The target is a Crp/Fnr family transcriptional regulator from Verrucomicrobiota.

Target sequence: MDNPGEAQGYKKEHCFSMSILSPIQTMSTVLTQHPFWKNLPSQFFPILEEHATYQDFRAKEKMFSKGQNADYFYLIIEGRVTIETPFVPGEGVISVQHVGAGEPLGWSWFFPPHKWHFTARAVEPTRCIVFDAARLRQLADADPAFGYQLAMRVGTLVTERLQATRSRLLNICEVV

Starting binder sequence: DEDEEEIKRETWRAMRAAQHGNDEIDLDEAFEYVARQLRENPDDDDERDRLRKVLAILIRIFLDPVAS

In silico complex, binder last:
């Protein structure tokens, strides 16, 4: 059975200037090349591959909403996602930041209470590697060496986001 | 809370009008709007008080959900 998403990219020249997802690569290749796993000991890739799936999102598609259970961990392979918060119900949202290819999307899945503190929406066609969050936590609990690797990467993400937020706030204080 | 929601609606509509009706506003653009309005209203104490409330709302939005 042909994948409908793979056929869609062959229509017209001007339509093809729109963002179209690349052909799917093997999961092994995509995992070993994703920056989130840089320097991960090679013994851990088979178990990650076993639990990794692809998921595509259309442009403007909501991936999850603020307040929902953070049941999945997303690694962006291609495309762009906006992190947004509702500002005026039913009328408008504030876009807090964008994340793109090679970036993880949040860490609420890792720490209790495992609820998203933001809404994520694909800005353009977006492909992710997706992991079941409970399964990742179970793997980390069962294998402390893997758990350490995961926790250090999540800790780095949190630290980088904190530093970026601090810098943006300081810049805001200078202009007001 | 009702005062806050009205301030958010008024501010949203003003920012949207300034950006030709966009239904999504970047957080940095929202802060730039507030900064500009404060510069353009140096002697209007009531408007400056309103803008400070908007600024507080934007800072809360910025700090709270980014933690996740």
């Amino acid at each position: 059975m042909d994948n409908p998403g793979e056929a869609q990219g062959y229509k017209k020249e001007h339509c093809f200037s729109m963002s179209i997802l690349s052909p799917i690569q093997t999961m092994s290749t995509v995992l070993t090349q994703h920056p989130f796993w840089k320097n991960l000991p090679s013994q851990f890739f088979p178990i990650l591959e076993e639990h990794a799936t692809y998921q595509d999102f259309r442009a403007k598609e909501k991936m999850f909403s603020k307040g929902q259970n953070a049941d999945y961990f997303y690694l962006i392979i291609e495309g762009r996602v906006t992190i947004e918060t509702p500002f005026v119900p039913g009328e408008g949202v504030i876009s807090v930041q964008h994340v793109g290819a090679g970036e993880p999307l949040g860490w609420s899945w890792f720490f209790p209470p495992h609820k998203w503190h933001f809404t994520a929406r694909a800005v353009e066609p977006t492909r992710c590697i997706v992991f079941d969050a409970a399964r990742l936590r179970q793997l980390a609990d069962a294998d402390p060496a893997f758990g350490y690797q995961l926790a250090m990467r999540v800790g780095t993400l949190v630290t980088e986001r904190l530093q970026a937020t601090r810098s943006r706030l300081l810049n805001i204080c200078e202009v007001v | 809370d009702e005062d806050e929601e009205e301030i958010k609606r008024e501010t949203w509509r003003a920012m949207r009008a300034a950006q030709h009706g966009n239904d999504e506003i970047d957080l940095d653009e929202a802060f730039e709007y507030v900064a500009r309005q404060l510069r353009e209203n140096p002697d209007d104490d009531d408007e400056r008080d309103r803008l400070r409330k908007v600024l507080a709302i934007l800072i809360r939005i910025f700090l709270d959900p980014v933690a996740s």

All structures here are models, and the calls on whether a replacement strengthens, weakens or maintains binding come from computation, not measurement.

The first variant combines K8E and W12Y in binder helix 1 and is predicted to bind more weakly than the starting design, which remains the running best. Binder K8 packs against target F87 and hydrogen-bonds to its backbone, whereas glutamate only grazes F87 and V88. Binder W12 spreads over target F87, V88, E91, G92 and V93. The smaller tyrosine packs against just F87 and G92, though it adds a hydrogen bond to the V93 backbone. Reduced cover of this mostly nonpolar patch may be the cause, and either replacement could be responsible.

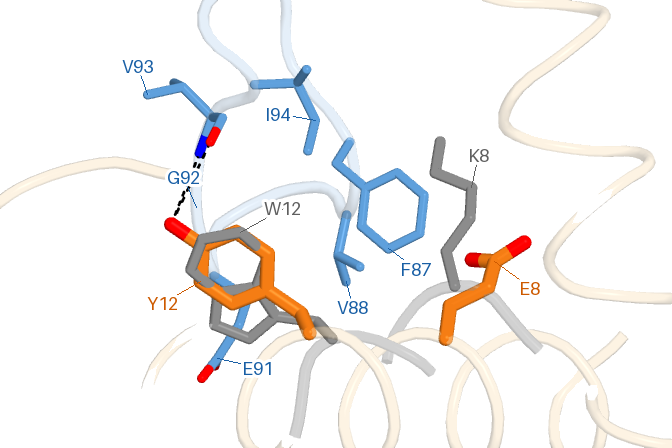
K8E and W12Y beside target F87, V88 and E91 to I94, with old side chains gray, new ones orange and target residues blue. These views use one predicted model apiece and draw its polar contacts as dashes; the text goes by what most predictions agree on, which may be fewer bonds.

L58V, in binder helix 3, gives a predicted loss and is dropped. The leucine only brushes target F87, and the shorter valine has no lasting contact with the target. So small a change at the interface hardly explains the result. Valine is less suited to helices than leucine and may disturb the binder's own packing.

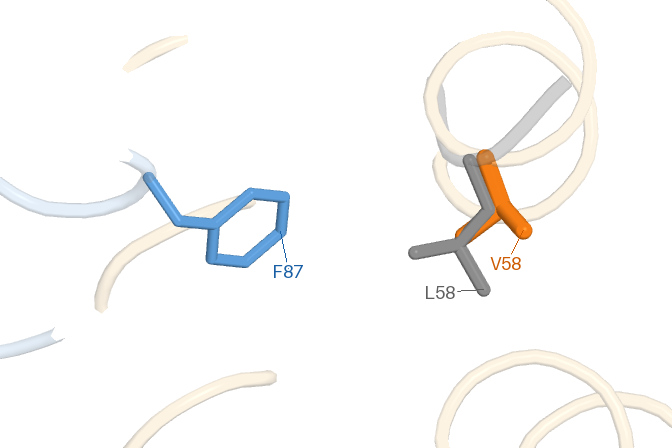
L58V near target F87.

With E24Q, in the binder's short strand, predicted binding is unchanged. Binder E24 packs against target V93 and S95 and hydrogen-bonds to T82 and S95, but lies near the like charge of target E84. Glutamine keeps the packing and the S95 bond while giving up both the charge and the T82 bond. These effects may cancel, or both may be small. The starting design stays the running best.

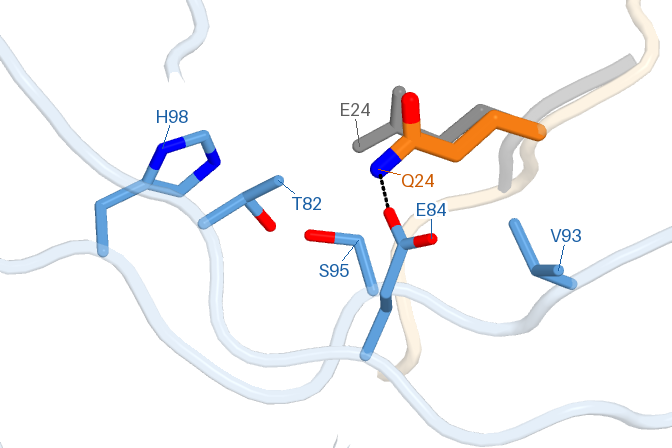
E24Q with target T82, E84, V93, S95 and H98.

L27E, in binder helix 2, is predicted to impair binding and is not kept. The leucine rests on target I94 and V96, and its backbone hydrogen-bonds to that of S95. Glutamate retains the backbone bond and the V96 contact and forms a salt bridge with target R168, but it loses I94. The salt bridge apparently does not make up for placing a charge where a hydrophobic side chain meets the target's strand.

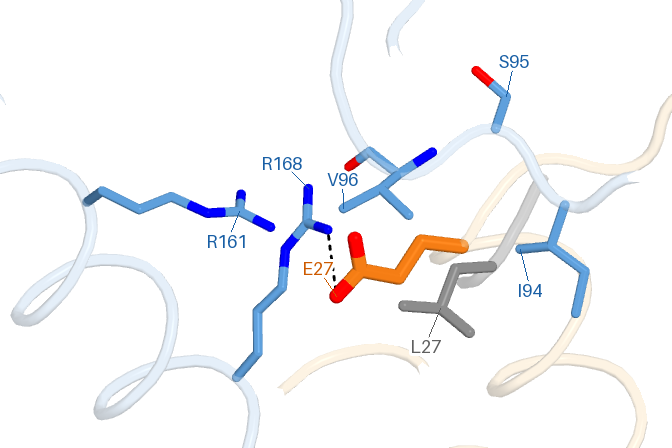
L27E with target I94, S95, V96, R161 and R168.

E24Y makes no appreciable difference to predicted binding, so the running best stands. Tyrosine packs against target V93 and S95 as the glutamate does, but makes neither of its hydrogen bonds. Those bonds seem dispensable, and the ring finds no additional target residue to pack against.

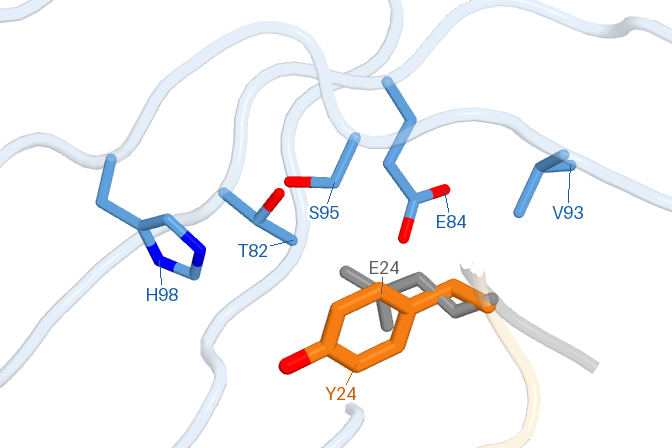
E24Y with target T82, E84, V93, S95 and H98.

Predicted binding also holds steady with E24H, which is not carried forward. Histidine gives up the glutamate's hydrogen bonds and packing and makes only glancing contact with target E84. Far away, binder S68 gains hydrogen bonding to target S108. The binder's strand pairs with target V93 and S95 through the backbone of neighbouring I25, which may be why the side chain at 24 matters so little.

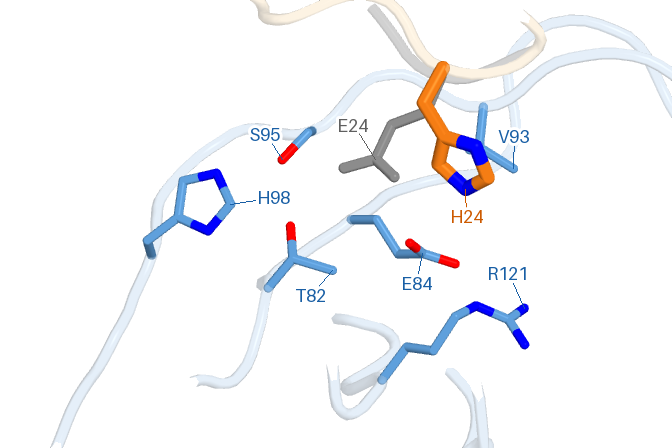
E24H with target T82, E84, V93, S95, H98 and R121.

A variant with F62Y and L63F, in binder helix 3, is predicted to diminish binding and is set aside. Binder F62 lies against T165, R168 and L169 on a target helix. Tyrosine adds a hydrogen bond to R168 but no longer packs against L169. That residue is taken up by the new binder F63, where leucine only skimmed T165 and L169. A hydroxyl at 62 or extra bulk at 63 could fit this surface poorly, and the variant cannot distinguish the two.

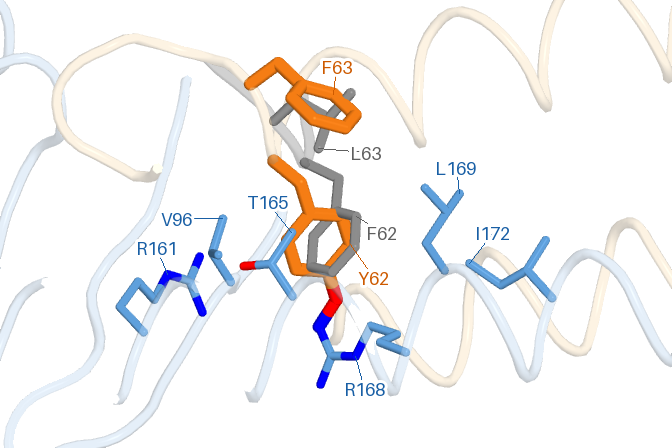
F62Y and L63F with target T165, R168, L169, I172 and nearby residues.

Pairing M15Q in binder helix 1 with L58V in helix 3 produces a large predicted loss, and both are discarded. In the running best, each original residue touches target F87 only lightly. The variant cannot be placed on the target with confidence, so its contacts are unknown. Since L58V alone costs less, the polar glutamine probably adds to the damage, perhaps by weakening hydrophobic packing within the binder.

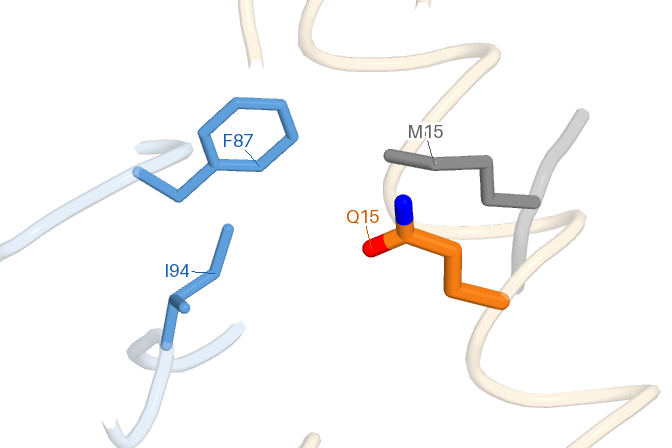
M15Q near target F87 and I94.

E24V in the binder's strand and E32I in helix 2 together bring a predicted gain, and this variant becomes the running best. Valine, a good strand former, keeps only the packing against target S95 and removes the charge near E84. Binder E32 had no stable target contact, but isoleucine packs against I172, V175 and V176 at the target's hydrophobic C-terminal end. Nearby, binder D28 now meets target I172, F31 meets L169, and R39 hydrogen-bonds to the V176 backbone. The earlier neutral results at position 24 make I32 a plausible source of the gain, but neither replacement is tested alone.

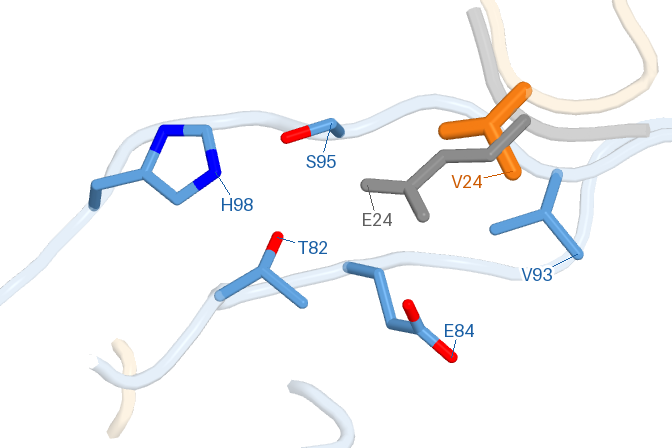
E24V with target T82, E84, V93, S95 and H98.

Predicted binding is reduced by D28N in binder helix 2 combined with A67S in helix 3, and the running best is retained. Asparagine still packs against target I172, but the aspartate's salt bridge with R168 becomes a neutral hydrogen bond. Serine packs against target H117 and hydrogen-bonds to its backbone, where alanine had only faint contacts with G106, W107, F118 and R161. Binder I32 also loses target V175. Removing the charge pair is a reasonable explanation, although A67S may contribute.

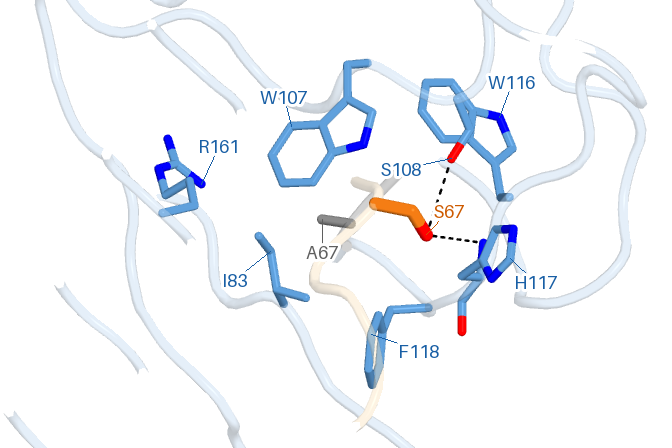
A67S with target W107, S108, H117, F118 and nearby residues.

R36Q in binder helix 2, together with S68M at the binder's C-terminus, leaves predicted binding about level, and neither is adopted. The arginine only grazes target V175 and V176, and glutamine makes no persistent contact. In the running best, binder S68 hydrogen-bonds to target S108 and the W107 backbone and packs against W116 and H117. Methionine keeps the W107 backbone bond and packs against I83, Q97 and W107 instead, which looks like an even exchange.

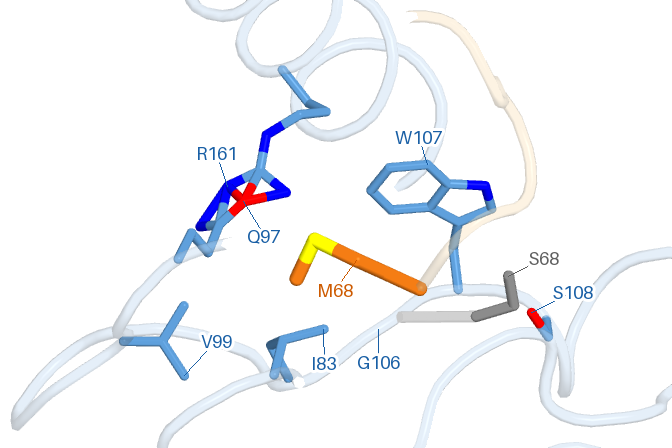
S68M with target I83, Q97, W107, S108 and nearby residues.

S68A is likewise neutral for predicted binding and is left out. Alanine loses the serine's bonds to target S108 and its packing against W116 and H117, but keeps the W107 backbone bond and touches I83. Serine, methionine and alanine all make that backbone bond, which suggests the binder's tip depends little on its side chain.

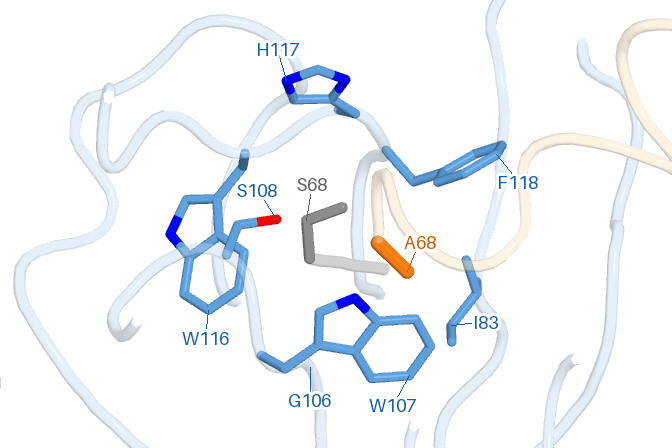
S68A with target I83, W107, S108, W116, H117 and nearby residues.

The K8M variant, altered in binder helix 1, is predicted to bind about as tightly as the running best and does not displace it. Methionine packs against target F87 as lysine does, without the hydrogen bond to its backbone, while binder R9 gains a salt bridge with target E91. The lost bond appears expendable. The first variant's predicted loss may therefore owe more to weaker packing, the acidic side chain or W12Y.

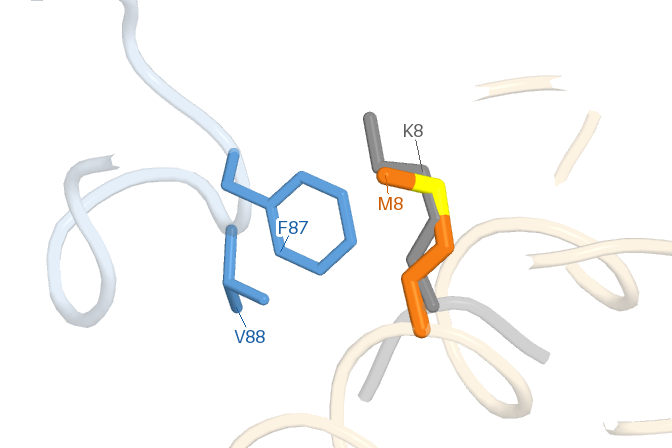
K8M beside target F87 and V88.

D26S, in the binder's strand, has no clear effect on predicted binding and is not retained. Aspartate only skims target S95, and serine only skims I94 and S95. Neither engages the target much, which fits the indifference to charge here.

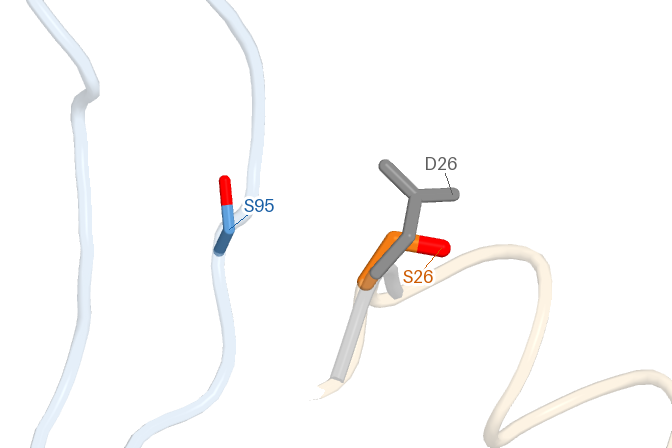
D26S next to target S95.

F62L, in binder helix 3, is predicted to improve binding and joins the running best. The phenylalanine packs against target T165, R168, L169 and I172, and leucine keeps all but I172. Elsewhere, binder I57 and I61 gain packing against target F87, and L55 against V176, while helix 2 loses some contact with L169, I172 and V175. The smaller, still hydrophobic side chain may let helix 3 settle more closely on the target. This also fits the predicted loss in the variant carrying the larger, more polar tyrosine.

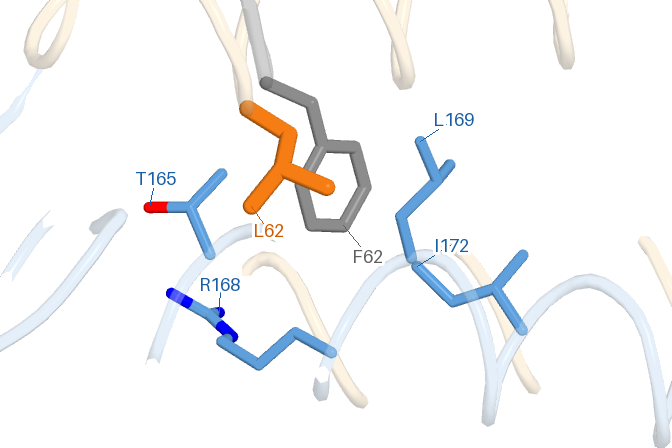
F62L with target T165, R168, L169 and I172.

With F31I in binder helix 2 and P65S in helix 3, the design is predicted to bind more tightly, and both replacements are carried forward. Isoleucine packs against target I172 just as phenylalanine did. The proline only brushed target W107 and H117, whereas serine hydrogen-bonds to T165 and restores a backbone NH that may steady the end of the helix. Binder D28 and I32 pick up packing against target I172, and I32 against V175, though L55 and I57 lose their recent contacts. The new hydrogen bond and the snugger helix 2 could both help, and the credit cannot be assigned to either replacement.

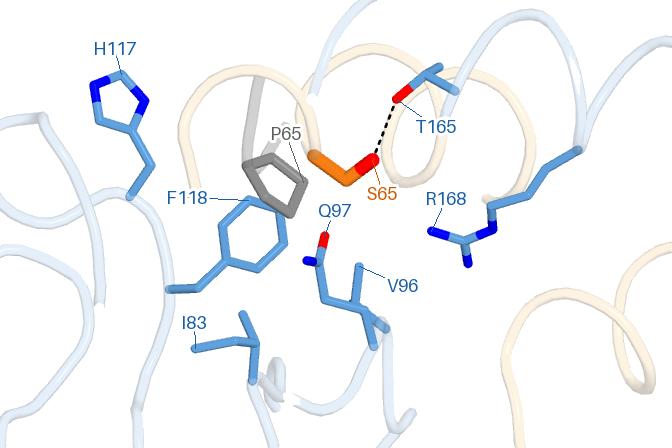
P65S with target H117, T165, R168 and nearby residues.

The best design overall carries E24V, F31I, E32I, F62L and P65S. It has a confidently modelled interface and shows a large predicted gain over the start.

Final binder sequence: DEDEEEIKRETWRAMRAAQHGNDVIDLDEAIIYVARQLRENPDDDDERDRLRKVLAILIRILLDSVAS

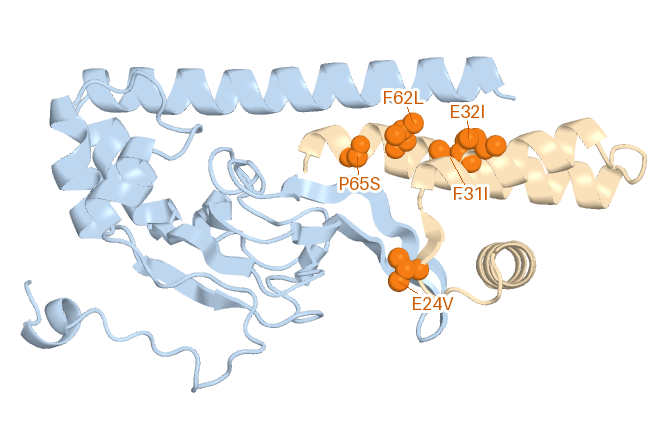
The whole final complex, with the target pale blue, the binder pale orange and side chains that differ from the start shown as orange spheres.

For this target, the predictions favor a binder that pairs its backbone with the strand at V93 and S95 and covers the nonpolar surfaces nearby. In the models, binder I25 and L27 supply the pairing, with the leucine side chain resting on target I94 and V96. Binder W12 covers target F87, V88 and G92 to I94. The target helix is best met by medium-sized aliphatic side chains: leucine at binder 62 against target T165, R168 and L169, and isoleucines at 31 and 32 against I172, with 32 reaching V175 and V176. The preferred polar partners are aspartate at binder 28 for target R168 and serine at 65 for T165. The evidence for positions 12, 28, 31, 32 and 65 comes from paired replacements and is less certain.

Binder positions 24, 26 and 68 tolerate the replacements tried, and position 8 accepts lysine or methionine. The predictions argue against glutamate at 27 and valine at 58, especially alongside glutamine at 15, even though 15 and 58 start with little target contact. They also disfavor the pairs K8E with W12Y, F62Y with L63F, and D28N with A67S. In these variants, an added hydrogen bond or salt bridge does not rescue predicted binding when existing hydrophobic packing or the binder's charge pair from D28 to target R168 is given up.